Researcher: How does a small protein grip a site where an open strand edge and hydrophobic side chains lie among charged groups, most of them acidic? The target is a DUF3090 family protein from Actinomycetes, possibly one domain of it, and the binder is a 69-residue minibinder.

The target is: MPRIIYRHQPASRFIVSAIGEPGQREFFMQVKSENNFNTVAIDKGQVIALAERFEELIRELRRGKLATPEDLTAPAVQDDEPLDLPIESDFTVGVISITWENEYVVVNMQAASQDNELLIDDIDYGPDLIVANLKINQIKGFCDRANNVVNAGRPACPFCALPVDPLGHLCPRANGYRR

The starting design is: ELYFLSILAKSENIKIVDGKLYIKRSDGSYKEIDPEKAGIKIEKFENKDGYNILDVQSRSKEALLKILR

Structure prediction before any mutation:
Amino acid sequence: MPRIIYRHQPASRFIVSAIGEPGQREFFMQVKSENNFNTVAIDKGQVIALAERFEELIRELRRGKLATPEDLTAPAVQDDEPLDLPIESDFTVGVISITWENEYVVVNMQAASQDNELLIDDIDYGPDLIVANLKINQIKGFCDRANNVVNAGRPACPFCALPVDPLGHLCPRANGYRR
Amino acid sequence: ELYFLSILAKSENIKIVDGKLYIKRSDGSYKEIDPEKAGIKIEKFENKDGYNILDVQSRSKEALLKILR
Repeated sequence: MPRIIYRHQPASRFIVSAIGEPGQREFFMQVKSENNFNTVAIDKGQVIALAERFEELIRELRRGKLATPEDLTAPAVQDDEPLDLPIESDFTVGVISITWENEYVVVNMQAASQDNELLIDDIDYGPDLIVANLKINQIKGFCDRANNVVNAGRPACPFCALPVDPLGHLCPRANGYRR
Repeated sequence: ELYFLSILAKSENIKIVDGKLYIKRSDGSYKEIDPEKAGIKIEKFENKDGYNILDVQSRSKEALLKILR
């Protein structure tokens, strides 16, 4: 099966957003270059894992002196704008790979398959693929936005407005001050 | 020069058994990789929420590319 490979080398935008009601939100990523973009569906766990790996990768690049101090200290890209319209996913993300090459973080996102997965390869057959070349400050920006998007989905306590996690929270306003 | 590869995939796609790496191929079979013979070093293998996160390093870019083939 011929695959479509969408190349953003480099990408100008690499962001995540969530749409929908708390507890039932759908997550999407967009990757943009020049006048073209792709939208993909992704789940919350993949977003968290990707952001955590980006943060670890930056630490590894610094520790191993594999990136310049200029790249490592560049301020995070701030992109608080909404997704480009239309929001129609090109595919659902299955396998993600991350490498460091030629002063770019190279992210490959492969479409999920119902049968068998794990074929991130540069061959012309397999599930569709997005290739994104990103600077370190772009992945810092992705991590900042991902954290905000993920945390915004937690319900707020009606008494103190603090986020409520699955194990609950110690509510400072429940002690009768607001009765 | 040192090269890196990270893979985020469903738990069934990546396994480590007795220090050997097993990568699920597109036909459903597993490719067995002995890290020492392949010239790769496994830096991290973690399962989280049904996904496996694999971090590997190598002095050979080709060795890393072969993991995905």

Modeller: Every structure and every change in binding here is a prediction, not a measurement. The binder's first strand pairs with the target's strand edge, through backbone hydrogen bonds from binder S6 and L8 to target I98 and I96. Around that pairing, binder D55 and K61 form salt bridges with target R53 and E101. Each new design is compared with the incumbent, the best one so far.

Researcher: What does S to D at position 6 of the binder do?

Modeller: The design is predicted to bind worse. The serine hydrogen bonds to target R53 and rests against it. Aspartate trades those contacts for a salt bridge and keeps the backbone pairing. Aspartate generally suits strands poorly, which may outweigh the attraction.

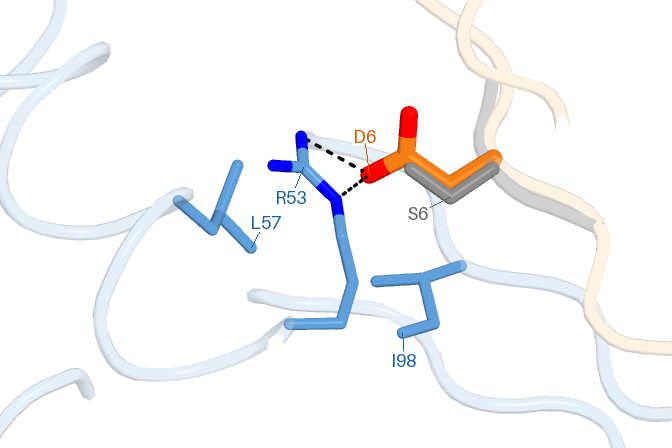
S to D at position 6, with the old side chain gray, the new one orange, and target R53, L57 and I98 blue. The close-ups each come from a single predicted structure, whose polar contacts are dashed; the text counts only contacts that most of the models share.

Researcher: And N to D at position 13 with D to E at position 55?

Modeller: The modelled interaction gets weaker. Loop residue 13 only grazes the target either way. On the sixth strand, binder E55 keeps the salt bridge to target R53, but its longer side chain approaches target E56 as well as E60. Added repulsion is plausible, though neither mutation is isolated.

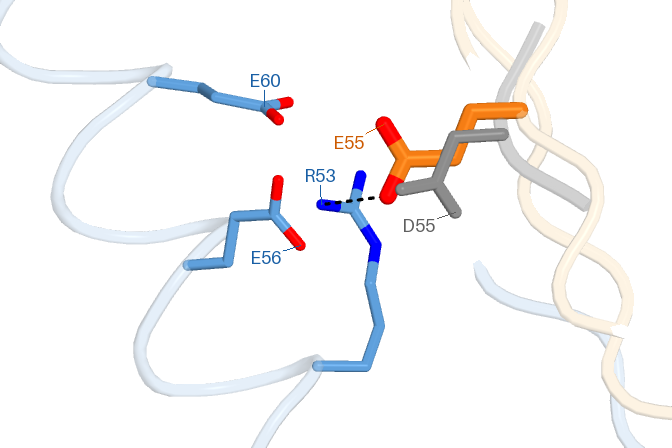
D to E at position 55, with target R53, E56 and E60.

Researcher: What about I to R at position 7 and A to L at position 9?

Modeller: Predicted binding is far worse, and the binder cannot be placed reliably. In the incumbent's first strand, I7 brushes the target strand and target L118, while A9 sits against target V95. Charge or bulk here may disrupt the pairing, but there are no dependable new contacts to check.

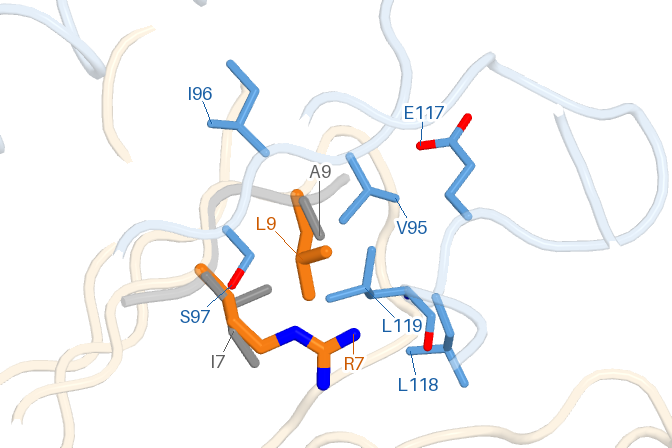
I to R at position 7 and A to L at position 9, with target V95, I96, S97 and L118.

Researcher: K to R at position 10?

Modeller: Expected binding is about the same, so the incumbent stays. Both residues are positive, and neither holds a lasting target contact from this first-strand position.

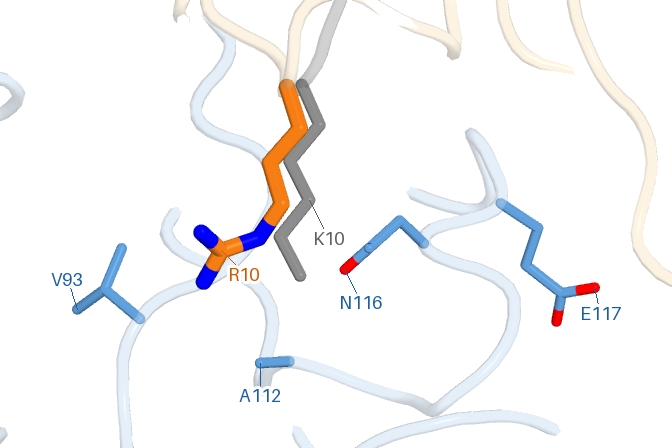
K to R at position 10, with target V93, A112, N116 and E117.

Researcher: How does I to V at position 7 fare with L to D at position 8?

Modeller: The pair is expected to hurt badly, and no trustworthy bound arrangement emerges. Binder L8 normally nestles against target A49 and I96. Putting a carboxylate on that nonpolar patch seems the likelier cost, although shortening binder residue 7 may contribute.

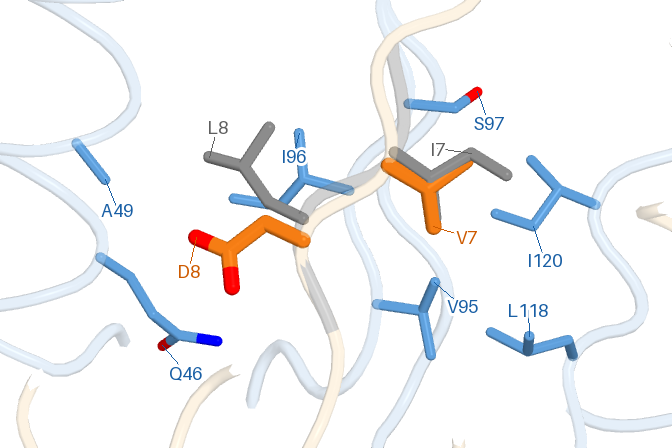
I to V at position 7 and L to D at position 8, with target A49, V95, I96 and L118.

Researcher: Y to F at position 51, with K to L at position 61?

Modeller: This design is predicted to bind worse. On the sixth strand, binder F51 still lies against target D43 and Q46, but lacks the hydroxyl that bonds to D43. In the binder's helix, leucine gives up the salt bridge to target E101. Either polar loss could matter.

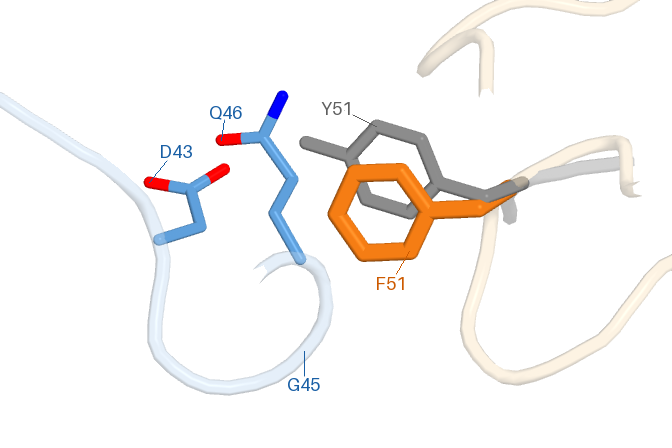
Y to F at position 51, with target D43, G45 and Q46.

Researcher: Take L to Y at position 8, K to R at position 24 and Y to W at position 51.

Modeller: The modelled interaction gets much weaker. Yet binder Y8 keeps the pairing, reaches target R53 and hydrogen bonds to the backbone of target A49. Binder W51 still bonds to target D43, and third-strand residue 24 remains marginal. The contacts do not explain the loss, though larger rings may fit awkwardly.

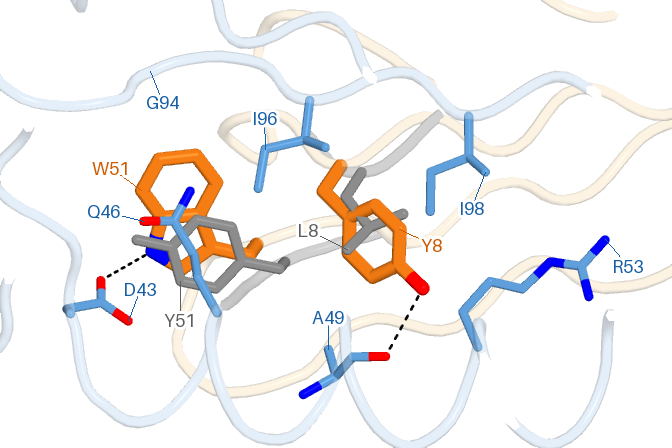
L to Y at position 8 and Y to W at position 51, with target D43, A49, R53 and I96.

Researcher: What follows from F to T at position 4 and L to W at position 5?

Modeller: Predicted binding falls sharply. In the first strand, threonine loses the ring's contact with target L66. Tryptophan spreads from target T99 onto S97 and I120, while binder A9 leaves target V95. The new contacts apparently cannot replace the lost hydrophobic ones.

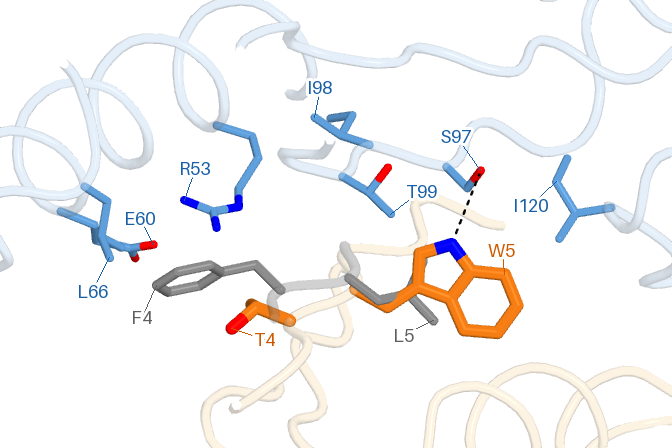
F to T at position 4 and L to W at position 5, with target L66, S97, T99 and I120.

Researcher: A to D at position 38 and S to A at position 58?

Modeller: This design is predicted to bind better and becomes the incumbent. Neither position, in a loop and the sixth strand respectively, engages the target consistently before or after, so contacts leave the gain unexplained.

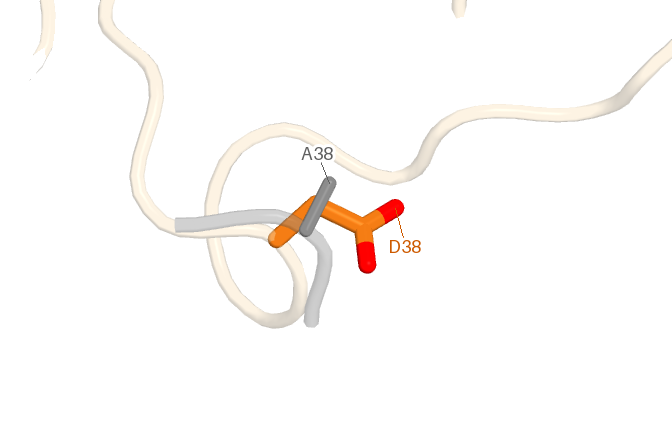
A to D at position 38, with no target residue close enough to draw.

Researcher: What about Q to I at position 57?

Modeller: The modelled interaction is essentially unchanged, and the mutation is not kept. This sixth-strand glutamine hydrogen bonds to target E60, which isoleucine merely skims, suggesting that the bond is dispensable.

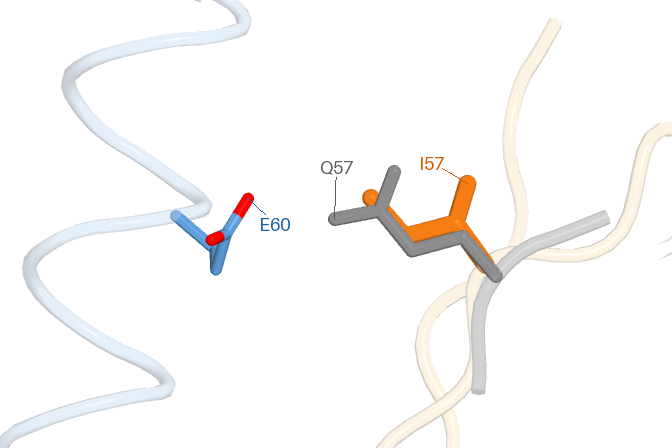
Q to I at position 57, with target E60.

Researcher: And D to E at position 49?

Modeller: It is expected neither to help nor to hurt, so the incumbent stands. The longer loop residue just reaches target G45. Elsewhere, hydrogen bonds to target R53 and N116 appear while the salt bridge to target E101 goes, perhaps cancelling out.

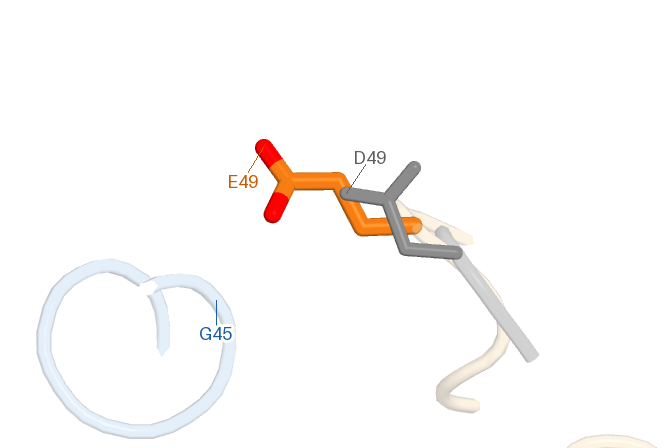
D to E at position 49, with target G45.

Researcher: Consider L to Y at position 5, K to Y at position 44 and R to V at position 69.

Modeller: The design is predicted to bind far worse, and the binder shifts. Its Y5 meets target T99, its fifth-strand residue 44 leaves target R53, and its terminal residue swaps a salt bridge with target D122 for contact with I120. Binder A9 loses target V95, and binder Y51 loses its bond to target D43. No single mutation can be blamed.

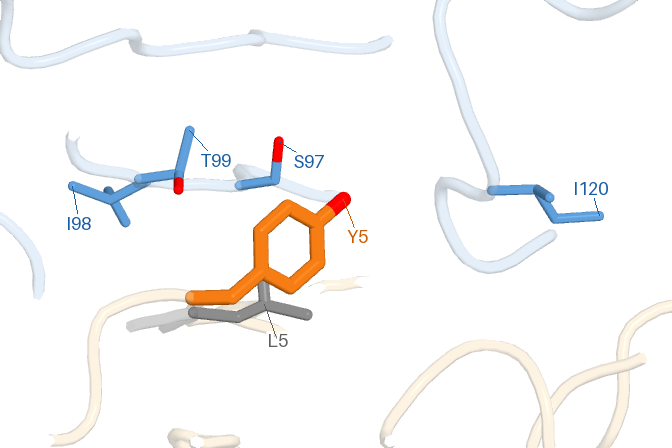
L to Y at position 5, with target S97, I98, T99 and I120.

Researcher: F to M at position 4 with S to A at position 26?

Modeller: Predicted binding holds level, and neither is carried forward. Methionine keeps target L57 and L66, exchanging target E60 for L61 and W100, so a flexible hydrophobe seems able to replace the ring. Binder loop residue 26 stays at the fringe, near target D115.

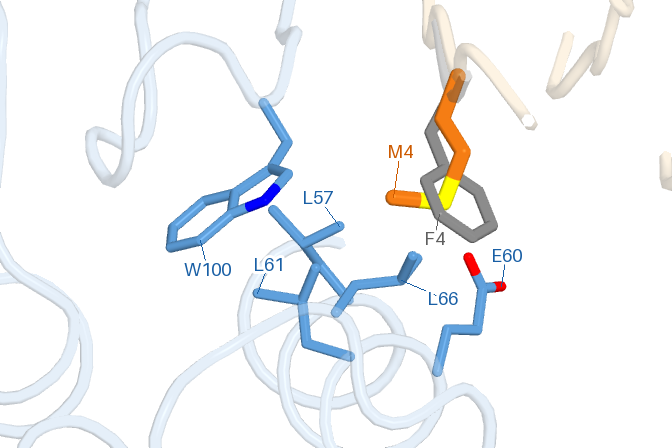
F to M at position 4, with target L57, E60, L61, L66 and W100.

Researcher: What does Y to R at position 22 do?

Modeller: The modelled interaction gets stronger, giving a new incumbent. Neither side chain has a stable target contact from this third-strand position. Elsewhere, binder S26 gains a hydrogen bond to target E117, and binder S6 and R69 settle against target R53 and I120. The effect may be indirect, or positive charge may suit this acidic target.

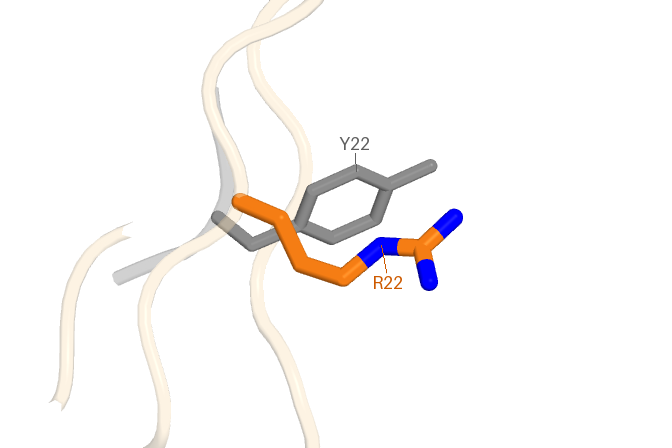
Y to R at position 22, with no target residue near enough to show.

Researcher: How about N to L at position 13, L to I at position 21 and Q to I at position 57?

Modeller: Together they are expected to help, and all three enter the incumbent. Binder residue 13 trades a hydrogen bond to the backbone of target D115 for a place against target N116 and E117. Binder I7 and I23 close onto target L118, although binder K10 loses its bonds to target D43 and G94. Third-strand residue 21 makes no persistent contact, and binder residue 57 only grazes target E60. Better packing along the target loop may explain the gain, but the credit is shared.

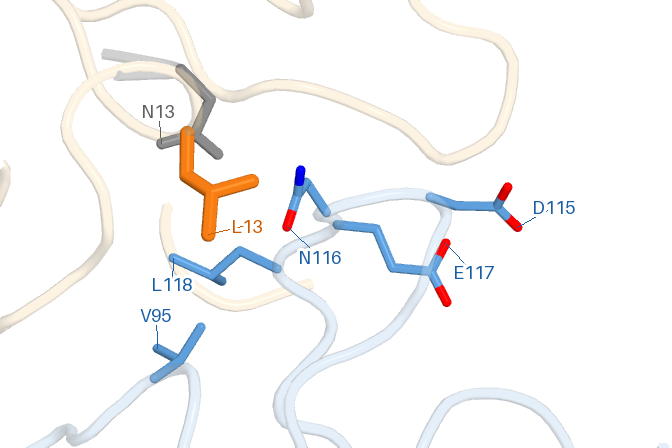
N to L at position 13, with target D115, N116, E117 and L118.

Researcher: L to G at position 5 and L to F at position 8?

Modeller: That design is predicted to bind much worse. Glycine loses the side-chain contact with target T99 and may loosen the first strand. Phenylalanine meets target Q46, A49 and I96 just as leucine does, adding bulk without new partners.

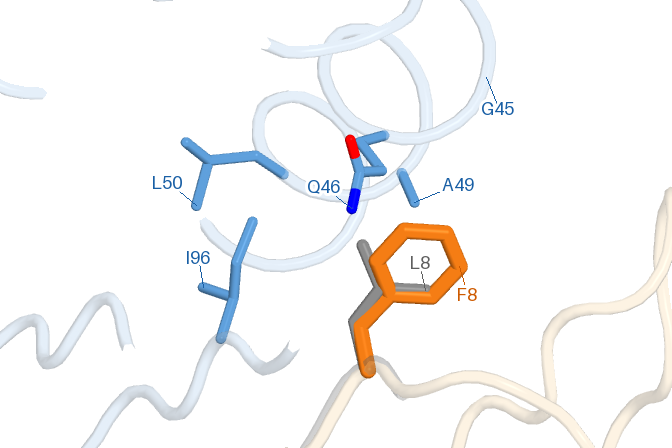
L to F at position 8, with target Q46, A49 and I96.

Researcher: And S to D at position 6, L to F at position 8 and D to K at position 49?

Modeller: The modelled interaction weakens greatly. Binder D6 again gains a salt bridge to target R53, while binder F8 leaves target Q46 for L50 and R53. Binder residue 49 stays free. The two strand mutations may crowd that arginine, and the aspartate is already unfavorable alone in the starting design.

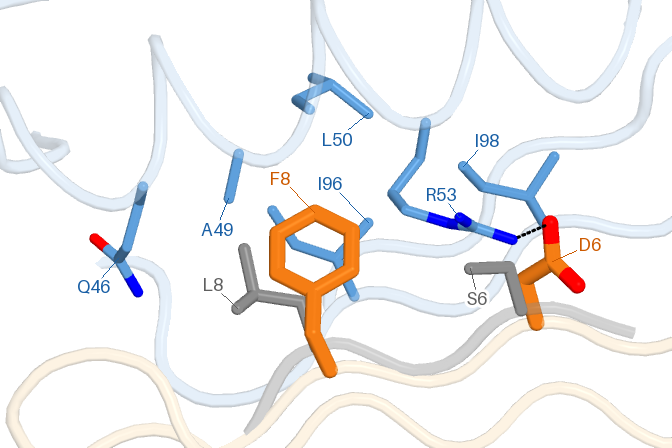
S to D at position 6 and L to F at position 8, with target A49, L50, R53, I96 and I98.

Researcher: What of L to F at position 8, R to K at position 25 and N to G at position 52?

Modeller: The combination is expected to hurt. Binder F8 keeps leucine's partners, third-strand residue 25 loses faint contact with target D115 and E117, and sixth-strand residue 52 remains unengaged. The contacts reveal little; ring bulk or glycine's flexibility could be responsible.

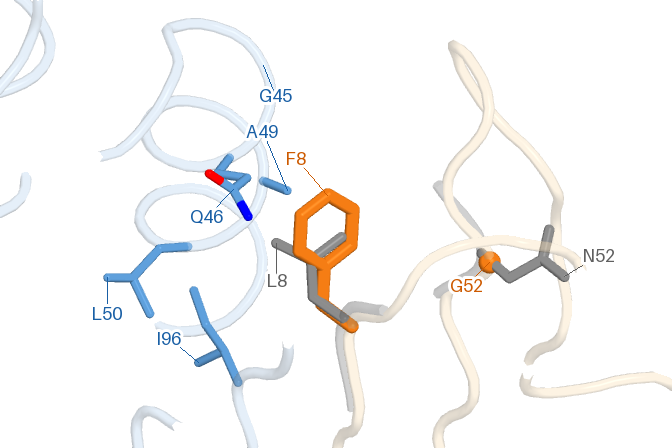
L to F at position 8 and N to G at position 52, with target Q46, A49 and I96.

Researcher: Which design is best overall?

Modeller: The incumbent, which is predicted to bind far better than the start, with a confidently modelled interface. It carries N to L at position 13, L to I at position 21, Y to R at position 22, A to D at position 38, Q to I at position 57 and S to A at position 58.

Its sequence is: ELYFLSILAKSELIKIVDGKIRIKRSDGSYKEIDPEKDGIKIEKFENKDGYNILDVIARSKEALLKILR

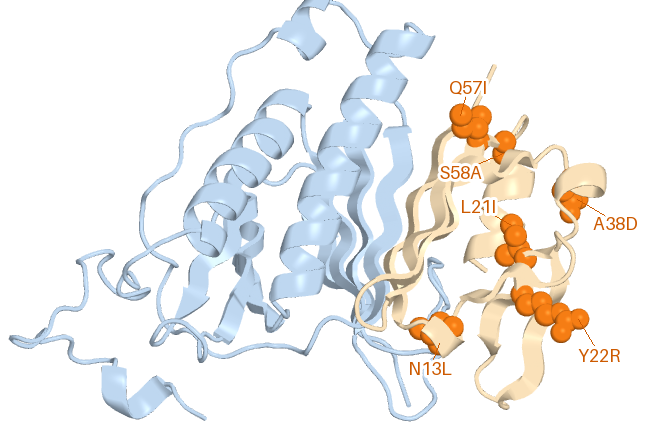
The final complex, with the target pale blue, the binder pale orange and side chains that differ from the start as orange spheres.

Researcher: So what does this target want from a binder?

Modeller: The predictions favor a first strand paired with target I96 and I98, with serine at binder position 6 and leucine at 8. Around these, they favor a sizeable hydrophobe, F or M, at 4, aliphatic side chains at 5 and 7, and alanine at 9. Binder L13, I14, I23 and L68 supply nonpolar cover for the target loop from N116 to I120.

The favored design also gives target charges polar partners: binder Y51 for D43, D55 for R53, K61 for E101, S26 for E117 and R69 for D121. Positions away from the interface can matter too.

The predictions disfavor aspartate at binder position 6, despite its salt bridge. On evidence from combined mutations only, they also disfavor aromatics or glycine at 5, arginine at 7, aromatics or aspartate at 8, and a longer acid at 55, beside the target's helical glutamates.